The target is a Bacteroidota protein, the restriction system protein Mrr-like N-terminal domain-containing protein.

Target sequence: MNFTSADIVRLIAILPNSKAHAIHAPDIAARLNLPTGGNQVEARTLIRYAIQNGHFILSNTRIGYWISNSKQEIQEYIDSLQSRADDTSLRSDELKAAWNLQNPNNQI

Starting nanobody, numbered sequentially along the chain: QVQLQESGGGLVQAGGSLRLSCAASGRTGIIGTMGWFRQAPGKEREFVAAIRMSGGSSYDADSVKGRFAISRDNAKNTVYLQMNSLKPEDTAVYYCAASVLIPISTRESDYNYWGQGTQVTVSS

Computed backbone of the complex, before any changes:
């Protein structure tokens, strides 16, 4: 799906400017006339495109999406993302190590 | 959401200089790029120059390269077009434009907000 600058304008017009009013991907998809079923890939792709163009869209899986203009809030969010990435990487390394230990002649 | 106000247009002799200003107001934090287009009588609107609001890199159309310079004042949310060595063919309505995209585009369809235009007339 190829999104345009106009699609970004539509997205940021509906997103709240505070975490307290965050909205979920299915609701975003519905308001933008994007597919609302499944994992809302189209809405999430547009959100990523907007982030890549400098729009600070933050999210929490429990509460949804919102726009921030707070350096502190954005930094905390970035730190949280980095921590989850580090934990995921550690889990991957642990599984690889366990497999290779048990399978020294069939390593991954 | 975003309003653009141009100023600085007018009448100038060939070889002269003029500086256009465009002040952005409203929700200016969403602007990634600002620039200028122009439309001469009987012609399509064409790209002149644009500048990224962060980092300050800019791009000029070949027809004005070396003669026009775009710049910005971060504190005032304002961009300027310095036009030097003006020619009669530079006569046009000049439009300020803003885009929510970061990469500079020369396509007018990528610009989301537009000013009213300011007339520049270069006399022989």
């Amino acid at each position: 799906m190829n999104f345009t600058s106009a699609d970004i304008v539509r997205l940021i017009a509906i997103l709240p400017n505070s975490k307290a009013h965050a909205i979920h991907a299915p609701d975003i998809a519905a308001r933008l006339n994007l597919p609302t079923g499944g994992n809302q890939v189209e809405a999430r792709t547009l959100i990523r495109y907007a982030i890549q163009n400098g729009h600070f869209i933050l999210s929490n899986t429990r509460i949804g999406y919102w726009i921030s203009n707070s350096k502190q809030e954005i930094q905390e969010y970035i730190d949280s993302l980095q921590s989850r990435a580090d934990d995921t990487s550690l889990r991957s390394d642990e599984l690889k190590a366990a497999w290779n230990l048990q399978n020294p002649n069939n390593q991954i | 959401q975003v309003q653009l106000q141009e100023s600085g247009g007018g009448l100038v002799q060939a070889g002269g200089s003029l500086r256009l200003s465009c002040a952005a107001s409203g929700r200016t934090g969403i602007i990634g790029t600002m620039g200028w287009f122009r439309q001469a009588p009987g012609k399509e609107r064409e790209f002149v120059a644009a500048i990224r609001m962060s980092g300050g890199s800019s791009y000029d159309a070949d027809s004005v390269k070396g003669r026009f310079a775009i710049s910005r004042d971060n504190a005032k949310n304002t961009v300027y077009l310095q036009m030097n060595s003006l020619k009669p063919e530079d006569t046009a309505v000049y439009y300020c434009a803003a885009s929510v995209l970061i990469p500079i585009s020369t396509r007018e369809s990528d610009y989301n907000y537009w000013g009213q235009g300011t007339q520049v007339t270069v006399s022989s």

All structures and changes in binding described here are computed predictions, not measurements.

## Variant 1: Tyr113

What does Y113R, in CDR3, do to the starting design, our first template?

Prediction: Binding is greatly reduced. Tyr113 only grazes the target's Val9, and with arginine the nanobody has no reliable placement. So light a contact hardly explains the loss; the ring may instead support CDR3.

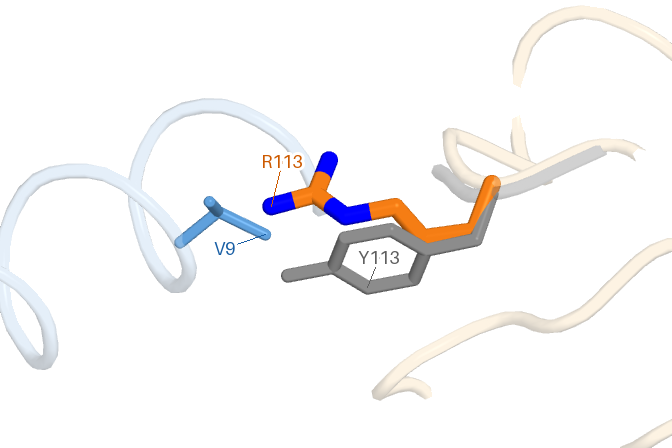
Y113R overlaid on the template's pose near Val9, with the old side chain gray, the new one orange and target residues blue. Throughout, dashed lines are the polar contacts of just the one model drawn; the discussion ignores those that don't recur across predictions.

## Variant 2: Asp110 and Tyr113

What if the CDR3 edits D110Q and Y113F come together?

Prediction: Binding is essentially unchanged. Gln110 keeps aspartate's backbone hydrogen bond to the target's Ser5, and Phe113 still brushes Val9. Neither the charge nor the hydroxyl seems essential. The template stays.

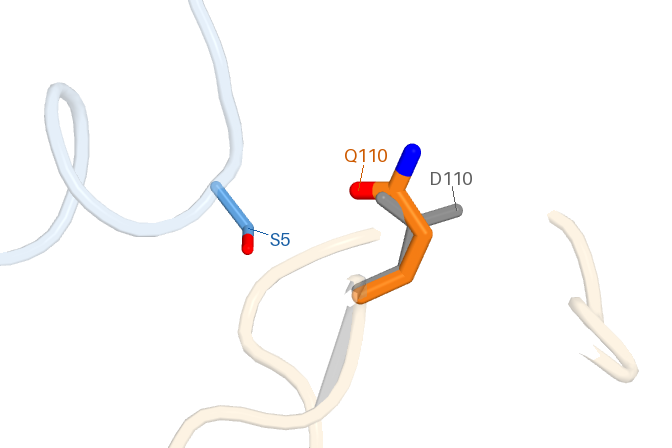
D110Q beside the target's Ser5.

## Variant 3: Asp110

How does D110Y fare?

Prediction: The variant binds far more weakly. Asp110 makes a backbone hydrogen bond to the target's Ser5, whereas tyrosine leaves the pose uncertain. Tyrosine has the same backbone atoms, so its bulky ring may be disturbing the loop.

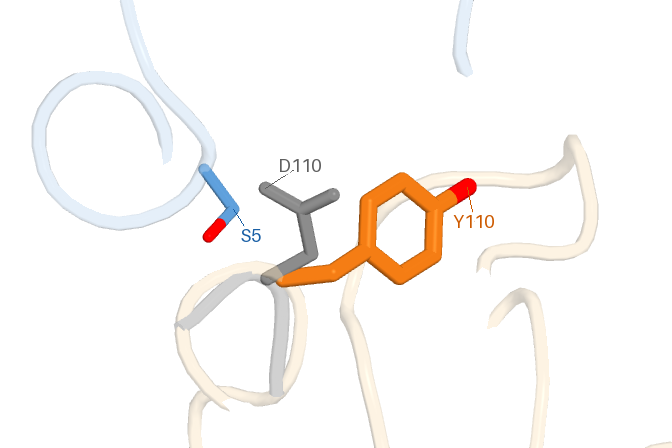
D110Y overlaid on the template's pose, by the target's Ser5.

## Variant 4: Asn112

What follows from N112D in CDR3?

Prediction: Affinity is about the same. Like asparagine, the similarly shaped aspartate hydrogen-bonds to the target's Ser5 and rests against Ser5 and Val9. An added hydrogen bond to the Ala6 backbone brings no clear benefit, and the edit is not kept.

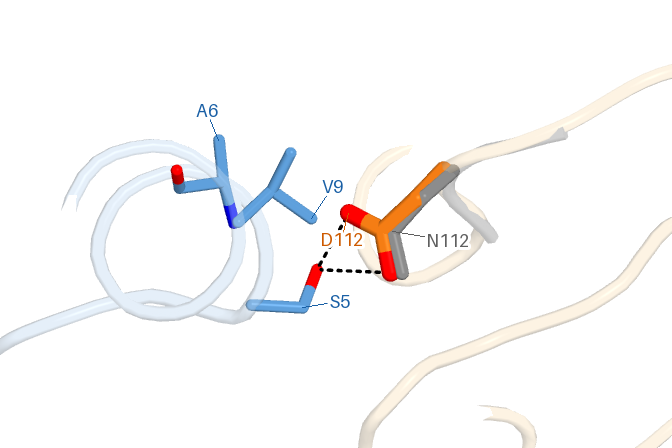
N112D with the target's Ser5, Ala6 and Val9.

## Variant 5: Leu101 and Asn112

And if N112D is paired with L101G, also in CDR3?

Prediction: The pair strongly destabilizes the complex, and no dependable pose emerges. Since N112D alone is neutral, suspicion falls on glycine, which removes the side chain lying against the target's Ser5 and Tyr49 and may loosen the loop.

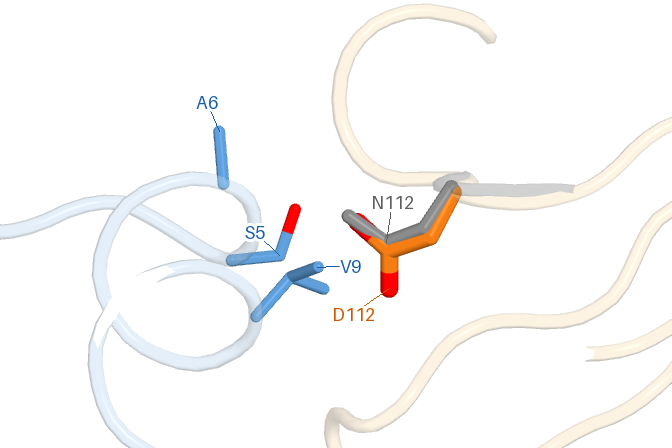
N112D overlaid on the template's pose, with the target's Ser5, Ala6 and Val9.

## Variant 6: Arg27 and Asn112

What comes of R27K in CDR1 with N112H?

Prediction: Affinity is much lower, and the binding mode is unresolved. In the template, Arg27 hydrogen-bonds to the target's Asn17 and the backbone of Ile12. Lysine keeps the charge but lacks arginine's forked tip, while histidine puts a ring where Asn112 meets Ser5. Either could be responsible.

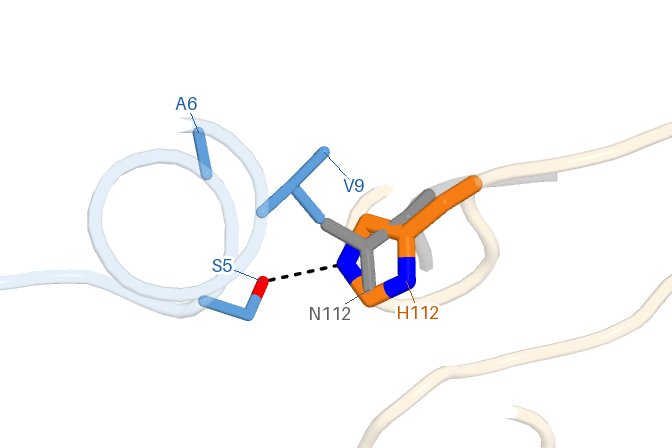
N112H with the target's Ser5, Ala6 and Val9.

## Variant 7: Val100

What happens with V100R in CDR3?

Prediction: Binding falls sharply. Val100 nestles against Ser5, Ile8 and Val9 on a target helix, and its backbone hydrogen-bonds to His55. Arginine yields no credible pose, probably because a long, charged side chain suits this largely nonpolar patch poorly.

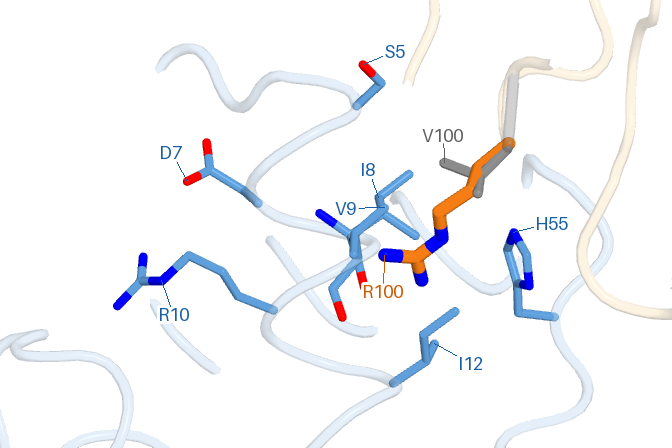
V100R overlaid on the template's pose, among target residues including Ser5, Ile8, Val9 and His55.

## Variant 8: Arg27 and Leu101

How do R27Y and L101R act together?

Prediction: The complex is greatly destabilized, with no settled arrangement. Tyrosine is unlikely to reproduce Arg27's bonds to the target's Ile12 and Asn17, and arginine brings charge to where Leu101 meets Ser5 and Tyr49. The two effects cannot be separated.

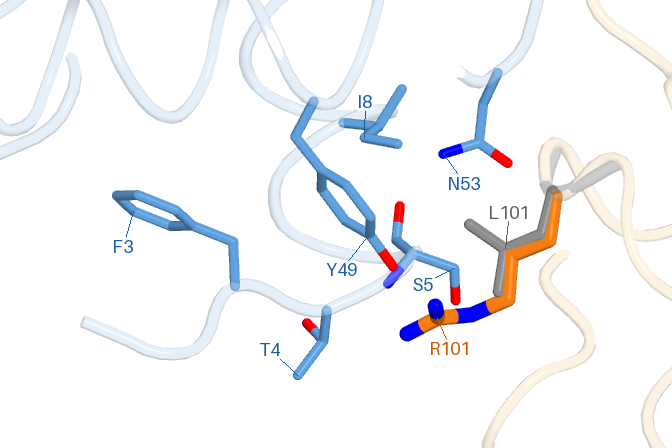
L101R overlaid on the template's pose, near the target's Ser5, Ile8, Tyr49 and Asn53.

## Variant 9: Ser99 and Leu101

What about S99D and L101M in CDR3?

Prediction: This variant binds much more weakly and cannot be placed with confidence. Ser99 only skims the target's Ser5, but aspartate adds charge nearby. Methionine stays hydrophobic yet lacks Leu101's branched shape against Ser5 and Tyr49. Either change may matter.

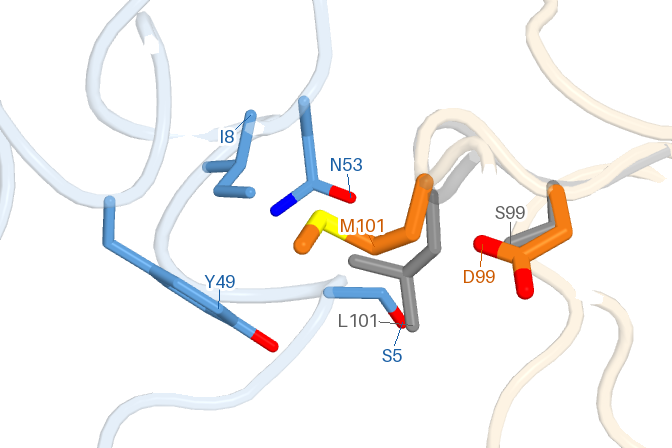
L101M and S99D overlaid on the template's pose, with the target's Ser5, Ile8, Tyr49 and Asn53.

## Variant 10: Asn112

What does N112L do?

Prediction: Affinity drops steeply, and the pose becomes unreliable. Leucine might suit the target's Val9, but its side chain cannot hydrogen-bond to Ser5 as asparagine and aspartate do. That polar contact seems important.

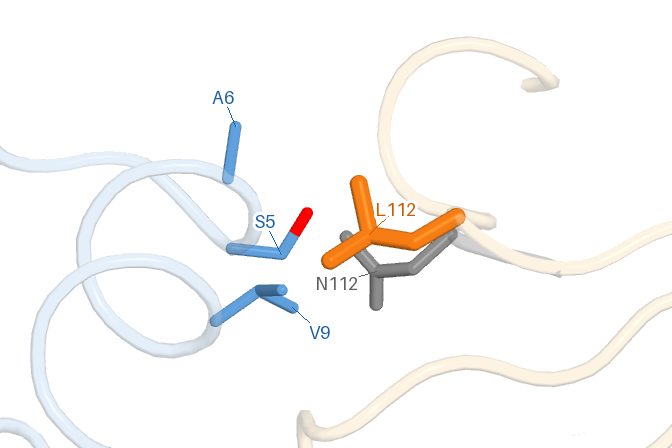
N112L overlaid on the template's pose, with the target's Ser5, Ala6 and Val9.

## Variant 11: Asn112

And N112Y at the same position?

Prediction: Binding is severely reduced, again without a trustworthy pose. Tyrosine can hydrogen-bond, but its hydroxyl sits beyond a large ring. The spot beside the target's Ser5 and Val9 appears to need a side chain both short and polar.

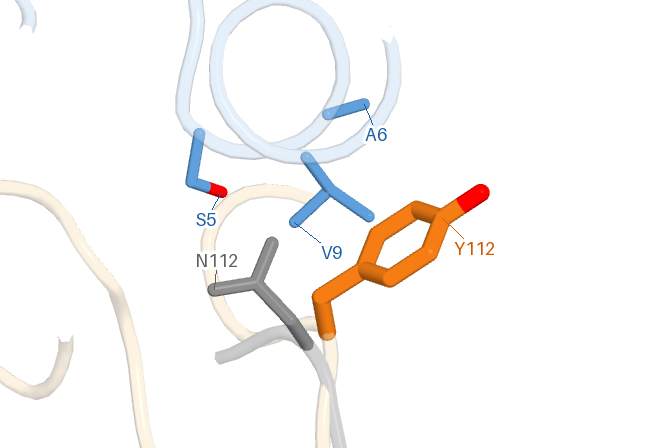
N112Y with the target's Ser5, Ala6 and Val9.

## Variant 12: Ile30 and Tyr113

What results from I30R in CDR1 with Y113H?

Prediction: Affinity is far lower, and no clear docking position remains. Arginine replaces Ile30's nonpolar contact with the target's Ile12 and His55, while histidine puts a smaller, more polar ring near Val9. Neither edit is tested alone.

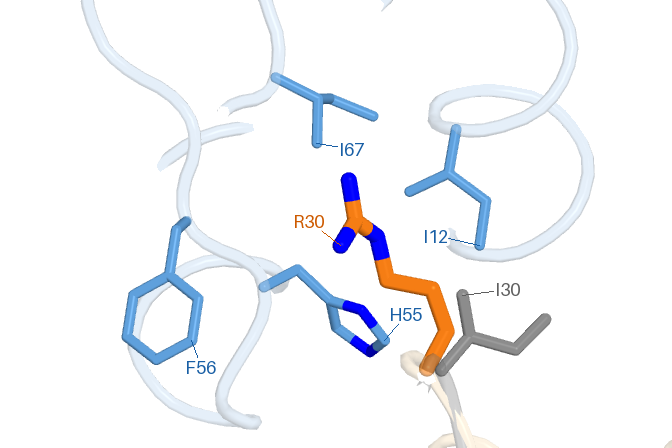
I30R overlaid on the template's pose, with the target's Ile12, His55, Phe56 and Ile67.

## Variant 13: Ser57 and Pro103

How does the nanobody respond to S57D in CDR2 and P103K in CDR3?

Prediction: It binds more tightly, and this variant becomes the template. Position 57 has no lasting target contact before or after, and Lys103, like proline, only brushes the target's Asn53. The binder's Leu101 even loses its contact with Tyr49. The contacts do not explain the gain, and neither edit can be credited alone.

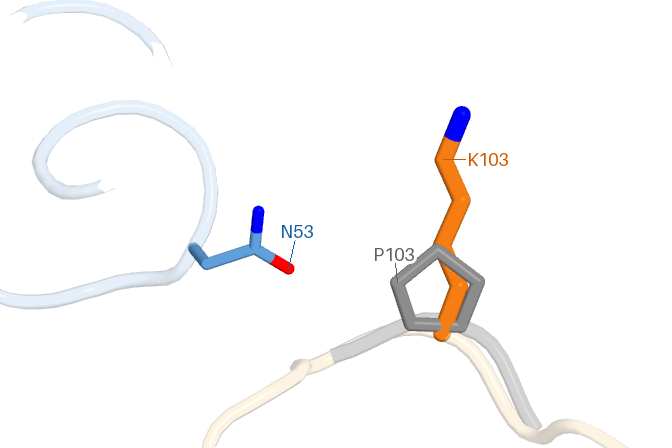
P103K beside the target's Asn53.

## Variant 14: Ser109 and Asp110

What do the CDR3 edits S109A and D110L do to this template?

Prediction: They markedly destabilize the complex, leaving its geometry in doubt. In the template, Ser109 lightly touches the target's Ser5 and Asp110 makes its backbone hydrogen bond there. Two nonpolar replacements may unsettle this stretch, though their shares are unknown.

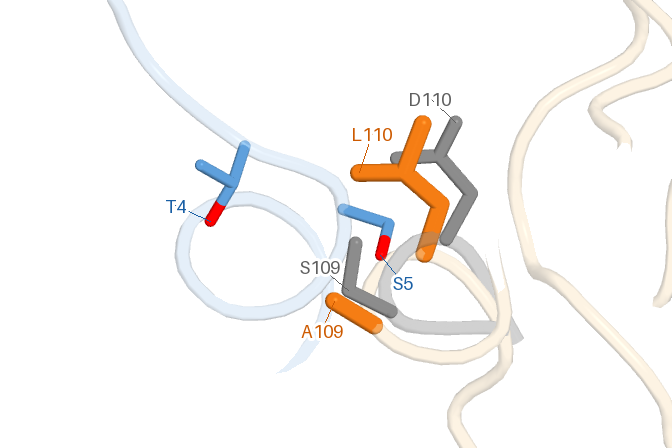
D110L and S109A near the target's Thr4 and Ser5.

## Variant 15: Gly32

What is the effect of G32M in CDR1?

Prediction: Binding is improved, and the edit joins the template. Gly32 has no persistent target contact, whereas methionine lies against Gly54 and His55 in a target loop. The binder's Val100 now packs against His55 too. The flexible, nonpolar side chain probably fills vacant space.

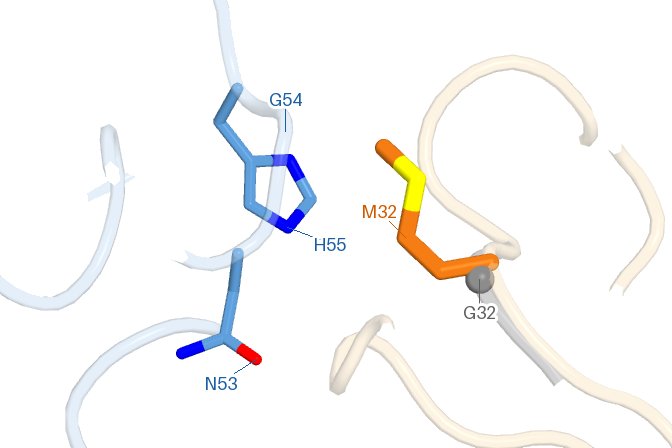
G32M with the target's Asn53, Gly54 and His55.

## Variant 16: Asp110

Where does D110G lead?

Prediction: Affinity is lower, so the template stays. The backbone hydrogen bond to the target's Ser5 gives way to a faint touch. Glycine's flexibility may let the backbone drift, suggesting that the side chain here helps position the loop.

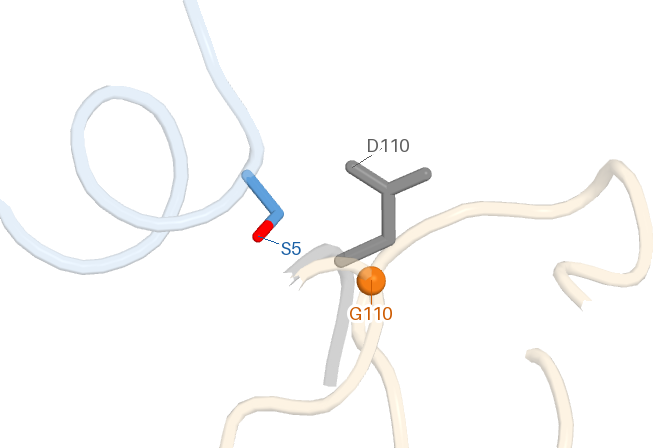
D110G beside the target's Ser5.

## Variant 17: Tyr111

What does Y111L in CDR3 change?

Prediction: Binding is about unchanged. Tyrosine and leucine both make only glancing contact with the target's Ser5, so the ring seems dispensable. The edit is not carried forward.

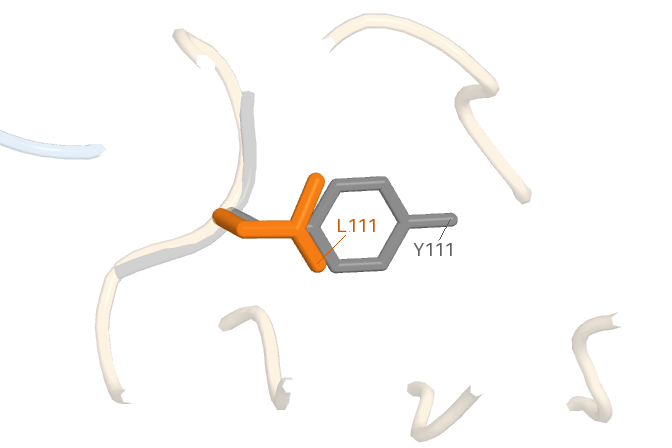
Y111L, with no target residue close enough to be drawn.

## What the target wants

The best design carries G32M, S57D and P103K. It is predicted to bind far more tightly than the start, with moderate confidence in the modelled interface.

Final sequence: QVQLQESGGGLVQAGGSLRLSCAASGRTGIIMTMGWFRQAPGKEREFVAAIRMSGGDSYDADSVKGRFAISRDNAKNTVYLQMNSLKPEDTAVYYCAASVLIKISTRESDYNYWGQGTQVTVSS

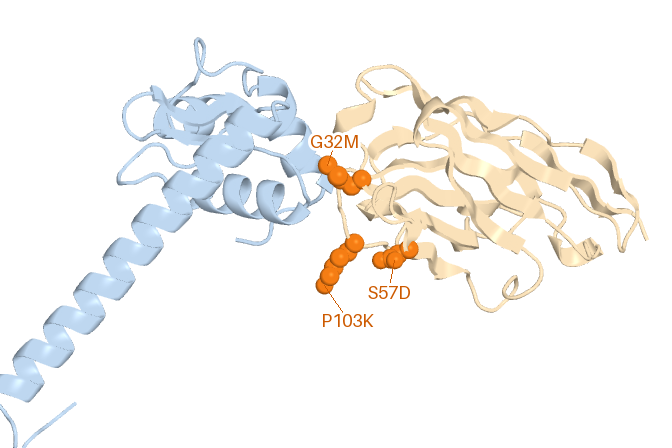
The final complex, with the target pale blue, the binder pale orange and side chains that differ from the start as orange spheres.

The predictions favor nonpolar side chains at the center. The binder's Val100 covers the target's Ser5, Ile8, Val9 and His55, and Met32 adds contact with Gly54 and His55. In the final model, Ile30 meets Ile12, Leu101 meets Ser5 and Asn53, and Ile102 meets Asn53.

Hydrogen bonds hold this patch in place: from the binder's Arg27 to Ile12 and Asn17, from Asn112 to Ser5, and through the backbones of Val100, Ile102 and Asp110 to His55, Asn53 and Ser5, respectively. The predictions favor asparagine or aspartate at binder position 112, aspartate or glutamine at 110, and tyrosine or phenylalanine at 113. Asp57 and Lys103 are favored as a pair.

They disfavor arginine at 100 or 113, leucine or tyrosine at 112, tyrosine or glycine at 110, and probably glycine at 101. Arg27, Ile30 and Leu101 are safest left alone, although the evidence there comes only from paired edits.